The target is the DNA binding domain protein of 6-O-methylguanine DNA methyltransferase from the Terrabacteria group.

Target sequence: MDALMTFDESVYAAVRLIPRGRVATYGQIALLCGNPRASRAVGWALRRNPSPGAEIPCHRVVNREGRLAPAFAFGGPGAQRDLLEAEGVPFFADGRVDLKRCAWYGPKEGGSV

Starting minibinder sequence: SSEAMEKLFEADFLKFITKIMDHPAYKEKTKDPAVRERLIAKYMAKFKVINKAADEGGTAEAEEQFQLDLIDLVEELEAEIEAQ

Folding the sequences together gives this model.
């Protein structure tokens, strides 16, 4: 018996911390939520996000290869890419996010060093 | 329990692929109930395989591999929809 949506709430809180122009991996969010082995649950929490607005920037979460979520998650093909490009997130020619330039590792990663 | 979490993730995936098939980009090719039932059965079976592998791996690396496998699986579904 899981806590009543408590994990989902921790995921949403962590994702809110991702700065504009940066991205985090599902595994990084799982780590911030206290369980690095919970990235599947992170992914499903984001897909369950009931908010229709942009309050929780779920579009800033990508997999460890920088590949974006499948088409429907953000309103169809290209929607997540459009949101990230508008924020200045760099991409490779093959459509993957350039994680070396924009990966976010949490509020204690040393900030803007 | 582990069985309970597996069923939750299966239910999550079913909702997810149903939303994909209902998206305006795909709806005309997936509106036939027979097509929908075949796609659901096929991709739920494939999902169970990758989901079980992540459970049995039990590591952060196995969980990350699931995220890669899921994207591959959904891209396969989208390609099959386009082929309808």
């Amino acid at each position: 018996m899981d806590a009543l949506m408590t994990f989902d709430e921790s995921v949403y809180a962590a994702v809110r911390l991702i700065p504009r122009g940066r991205v985090a991996t599902y595994g990084q969010i799982a780590l911030l939520c206290g369980n690095p082995r919970a990235s599947r649950a992170v992914g499903w929490a984001l897909r369950r996000n009931p908010s229709p607005g942009a309050e929780i920037p779920c579009h800033r979460v990508v997999n460890r290869e920088g590949r974006l979520a499948p088409a429907f998650a953000f309103g169809g093909p290209g929607a997540q890419r459009d949101l990230l490009e508008a924020e200045g997130v760099p991409f490779f020619a093959d459509g993957r996010v350039d994680l070396k330039r924009c990966a976010w590792y949490g509020p204690k990663e040393g900030g803007s060093v | 329990s582990s069985e309970a979490m597996e069923k939750l993730f299966e239910a999550d995936f079913l909702k997810f692929i149903t939303k994909i098939m209902d998206h305006p980009a795909y709806k005309e090719k997936t509106k036939d109930p027979a097509v929908r039932e075949r796609l659901i059965a096929k991709y739920m079976a494939k999902f169970k395989v990758i989901n079980k592998a992540a459970d049995e791996g039990g590591t952060a690396e196995a969980e990350e591999q699931f995220q890669l496998d899921l994207i591959d699986l959904v891209e396969e579904l989208e390609a099959e929809i386009e082929a309808q």

All structures and changes in binding described here are computed predictions, and none has been confirmed by measurement.

Should the binder substitution E64->V be expected to bind worse than the starting design?

Yes, far worse. In helix 4, the binder's E64 hydrogen bonds to the backbone of target G27 and rests against target R64. With valine, no reliable bound structure emerges. Its side chain cannot hydrogen bond, which may explain the loss.

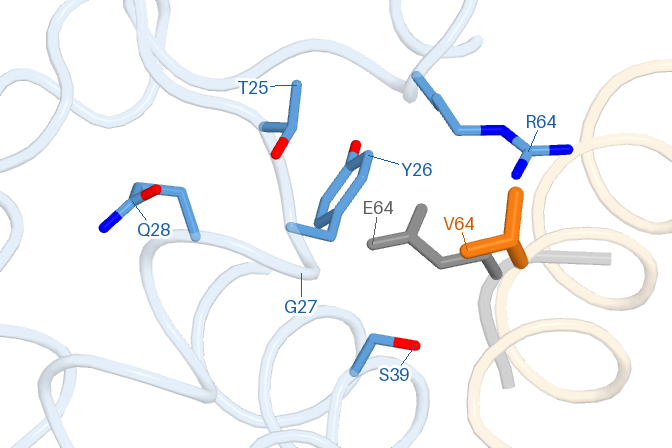
E64->V is shown near target G27, S39 and R64, with the old side chain gray, the new one orange and target residues blue. In every panel, a dashed line is a polar contact in that particular model; some don't hold up in repeat predictions, and the text doesn't count them.

True or false: Y26->F would raise the binder's predicted affinity.

True, predicted affinity goes up, and this candidate becomes the best design so far. The binder's loop residue Y26 has no stable contact with the target, whereas phenylalanine lies against target F72. Removing the hydroxyl plausibly lets the ring settle beside this nonpolar partner.

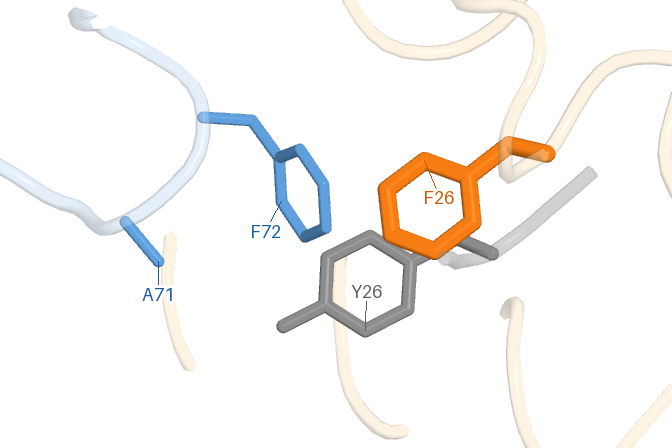
Y26->F is shown with target A71 and F72.

Is a candidate with E61->I + E63->L expected to keep, gain or lose binding?

It is predicted to lose a great deal, and no dependable complex is modelled. Both positions lie in helix 4. Binder E61 only grazes target R64, but binder E63 forms a salt bridge with target R40 and hydrogen bonds to its backbone. E63 has more to lose, though this pair alone cannot apportion the blame.

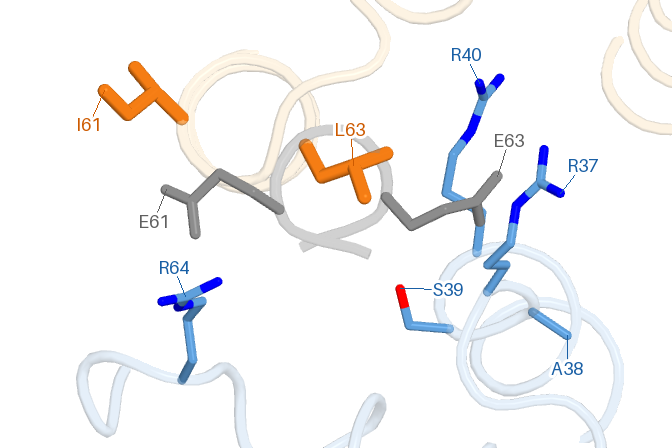
E61->I + E63->L is shown with target R37, S39, R40 and R64.

Is E63->L alone favourable or unfavourable for predicted binding?

Strongly unfavourable. Leucine still leans on target R37 and R40, but the salt bridge and the hydrogen bonds to target S39 and R40 vanish, as does the bond from binder Q65 to target R64. This substitution suffices for a large loss, suggesting that packing cannot replace the carboxylate.

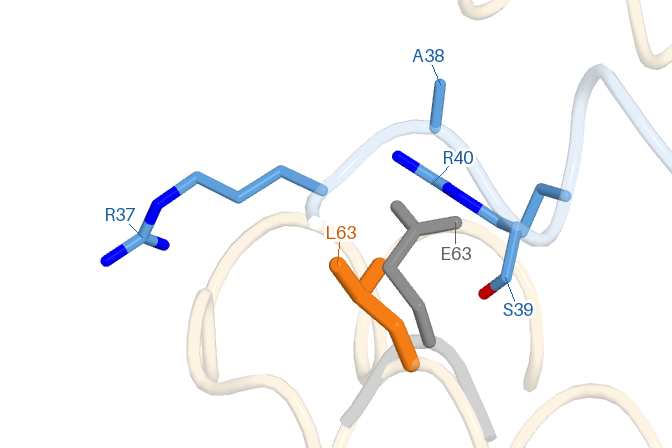
E63->L is shown with target R37, S39 and R40.

How would E64->R change the modelled interaction?

It would weaken it greatly. Arginine still touches target R64, but loses the hydrogen bond to target G27 and brings two positive charges together. Both probably hurt, and a new contact between binder A60 and target R37 does not compensate.

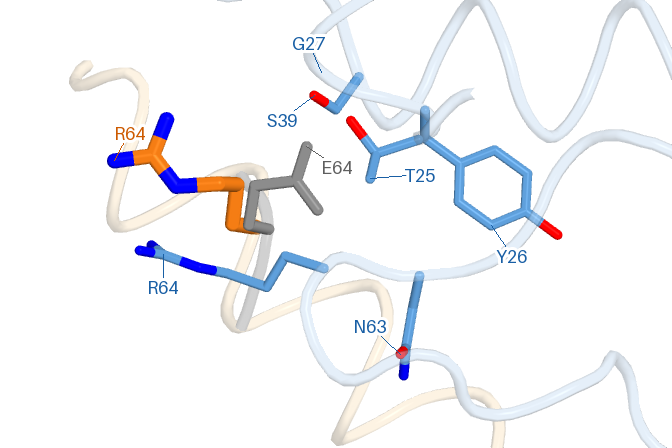
E64->R is shown with target G27, S39 and R64.

Should we expect E64->K to bind worse than the best design so far?

Yes, much worse, despite added packing by binder A60 and Q67. Lysine lies along target R64 without bonding to target G27. Since uncharged valine also fares badly here, the common cause is more likely the missing glutamate than repulsion alone.

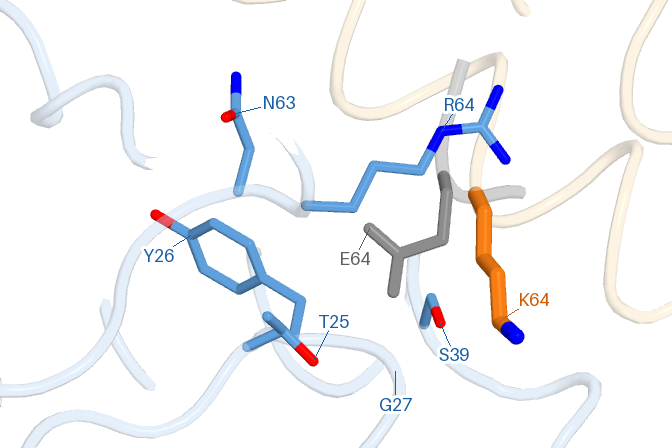
E64->K is shown with target G27, S39 and R64.

True or false: I71->M would boost computed affinity.

False; computed affinity goes down. From helix 4, binder I71 touches target R67 and P70. Methionine keeps both and also reaches target Y26, L68 and A69, so the contacts do not explain the decline. Touching more of the target is no guarantee of improvement.

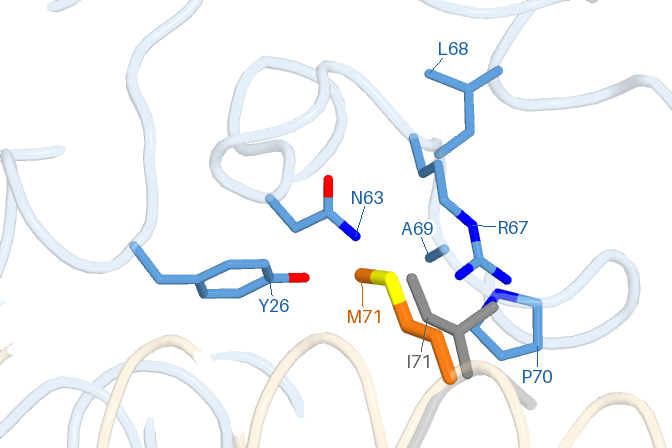
I71->M is shown with target Y26, R67, L68, A69 and P70.

Is L70->N predicted to keep, gain or lose binding?

It is likely to lose binding. Binder L70, in helix 4, sits against target W44, while asparagine only brushes target W44 and R47. A polar amide is presumably a poorer cover for the broad tryptophan ring than leucine.

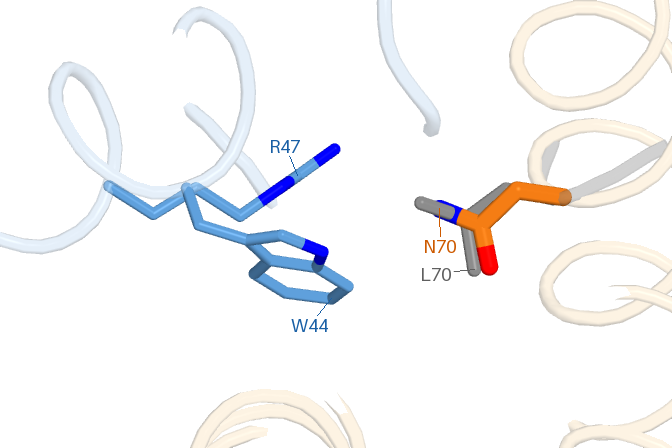
L70->N is shown with target W44 and R47.

Would you call E61->D favourable or unfavourable for modelled binding?

Favourable, and it joins Y26->F in the best design so far. Where glutamate hardly meets target R64, aspartate forms a salt bridge with it. Binder E64 also gains a hydrogen bond to that arginine's backbone, and binder E75 a contact with target P70. The charge is unchanged, so the shorter side chain probably positions it better.

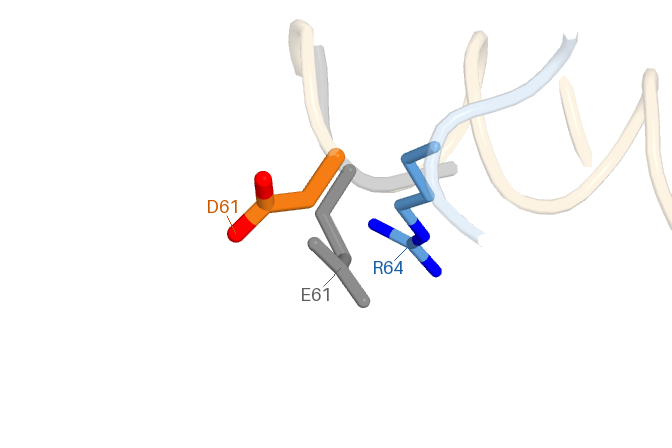
E61->D is shown with target R64.

What would Q65->R do to the predicted interaction?

It would weaken it. Binder Q65, in helix 4, hydrogen bonds to target R64, and arginine replaces that bond with a nearby positive charge that likely repels. The contacts just gained by binder E64 and E75 also disappear.

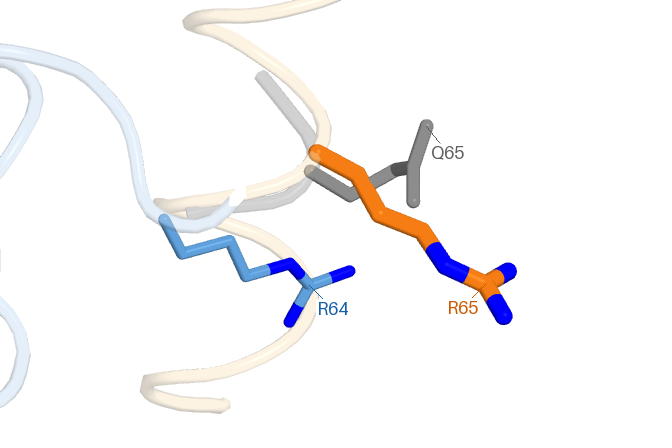
Q65->R is shown with target R64.

Is F9->L + E75->R expected to bind worse than the best design so far?

Yes, far worse, with no trustworthy placement on the target. Binder F9 in helix 1 nestles against target R40, A41 and W44, and binder E75 in helix 4 forms a salt bridge with target R67. Removing the ring or reversing the charge could each be harmful, but neither is tested alone.

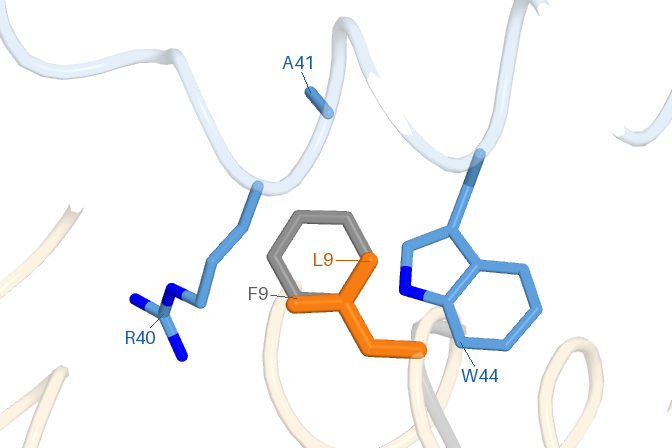
F9->L is shown with target R40, A41 and W44.

True or false: N51->G + I71->F would improve predicted affinity.

False; predicted affinity falls sharply. In helix 3, glycine gives up binder N51's hydrogen bonds to target R40. Phenylalanine at binder position 71 spreads onto target Y26, N63, L68 and A69, while binder E63 loses its bond to the backbone of target S39. Lost bonds, a less stable helix or excess bulk might contribute, and their effects cannot be separated.

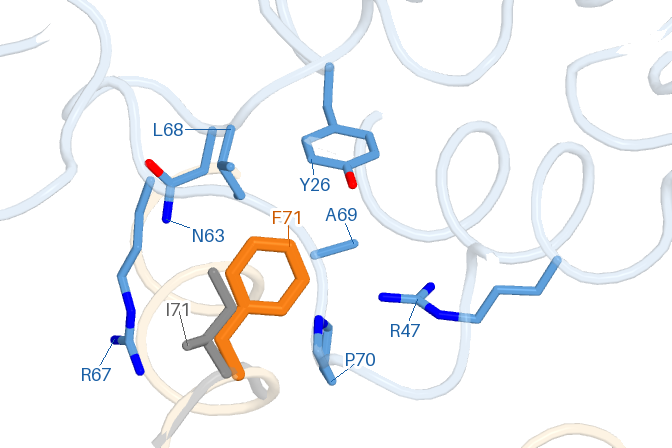
I71->F is shown with target Y26, N63, R67 and P70.

Should D55->S keep, gain or lose predicted binding?

It is likely to keep it, and the substitution is not adopted at this point. Binder D55, in helix 3, forms a salt bridge with target R40, and serine offers a hydrogen bond instead. A neutral polar contact appears sufficient here.

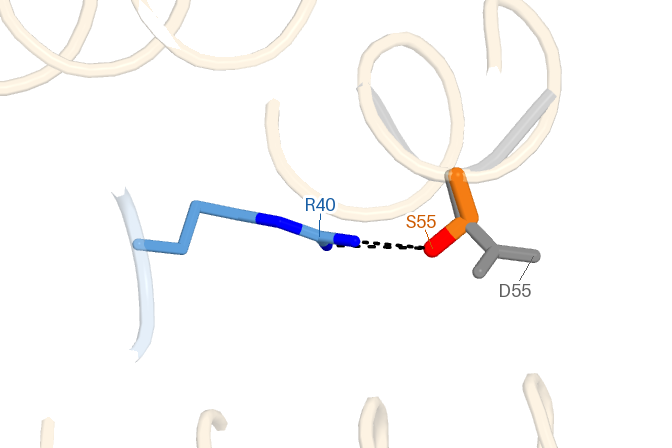
D55->S is shown with target R40.

Is D12->L favourable or unfavourable for computed binding?

Very unfavourable. Binder D12, in helix 1, touches target W44 and pairs with the charge of target R48. Leucine contacts both but cannot make the salt bridge, the likeliest reason for the drop. Binder E64 also loses its bond to the backbone of target R64.

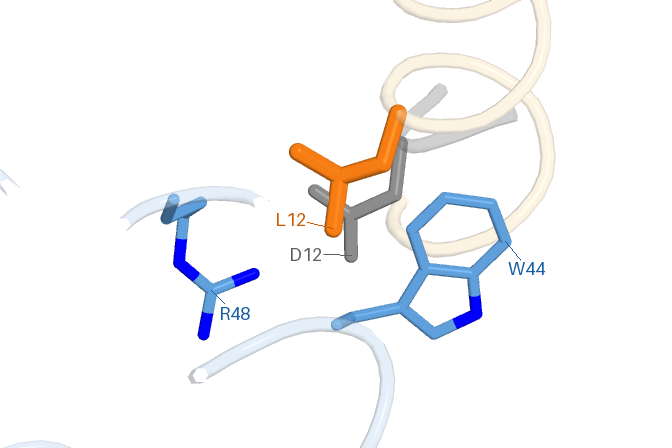
D12->L is shown with target W44 and R48.

How would I20->G alter the modelled interaction?

It likely would not change its strength, and the candidate is set aside. Binder I20, in helix 1, covers target F72 and A73, whereas glycine scarcely reaches F72. Binder F16 and I17 gain contact with that ring, which may make up the difference.

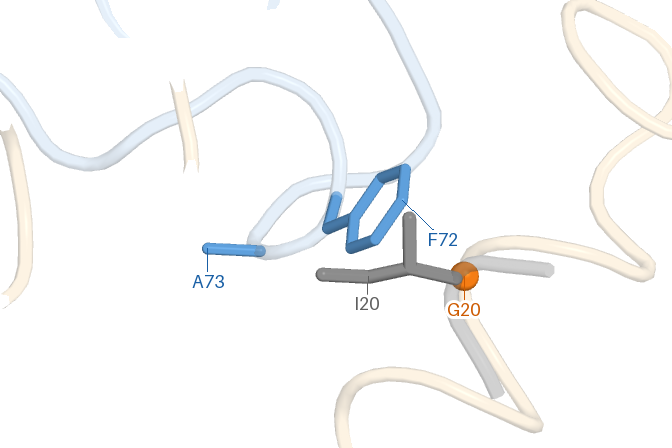
I20->G is shown with target F72 and A73.

Should D55->S + L68->D be expected to bind worse than the best design so far?

No, it is predicted to bind better, and both substitutions are kept. Serine again hydrogen bonds to target R40. In helix 4, binder L68 rests on target N63 and E65; aspartate instead hydrogen bonds to target N63 and forms a salt bridge with target R67, apparently outweighing the like charge of target E65 nearby. Binder E64 also gains a bond to target S39. Because D55->S alone is neutral, L68->D probably drives the gain, although the two could cooperate.

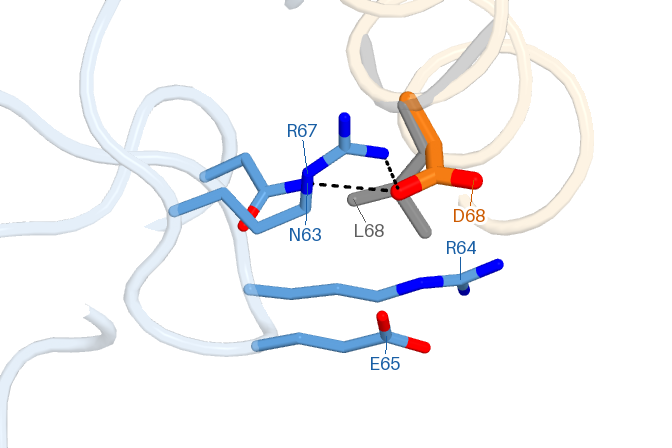
L68->D is shown with target N63, R64, E65 and R67.

The best design overall carries Y26->F + D55->S + E61->D + L68->D. Its interface is modelled with confidence, and it is predicted to bind far better than the starting design.

Final sequence: SSEAMEKLFEADFLKFITKIMDHPAFKEKTKDPAVRERLIAKYMAKFKVINKAASEGGTADAEEQFQDDLIDLVEELEAEIEAQ

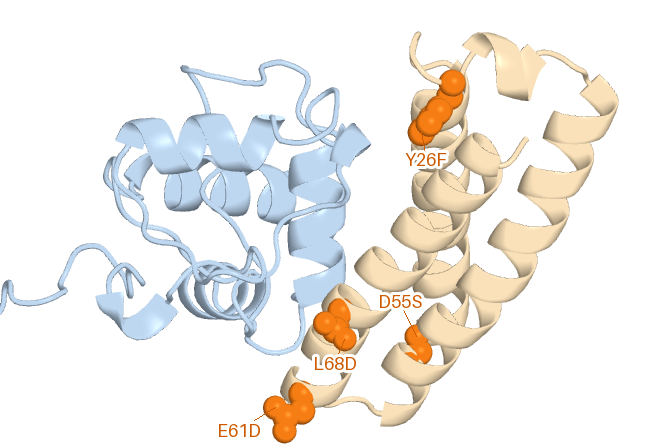
The final complex is shown with the target pale blue, the binder pale orange and the side chains that differ from the start as orange spheres.

Against this target, the predictions favour well-placed acidic side chains facing its arginines: binder D12 with target R48, binder E63 with target R40, binder D61 with target R64, and probably binder D68 with target R67, which binder D72 and E75 also engage. They favour keeping the hydrogen bonds of binder E64 and Q65, while position 55 accepts aspartate or serine.

At the target's aromatic residues, the predictions favour nonpolar partners, notably binder L70 on target W44 and binder F26 on target F72, although binder I20 appears dispensable. They disfavour hydrophobic replacements for the binder's acids at 12, 63 and 64, positive charges at 64 and 65, and exchanging I71 for the farther-reaching methionine.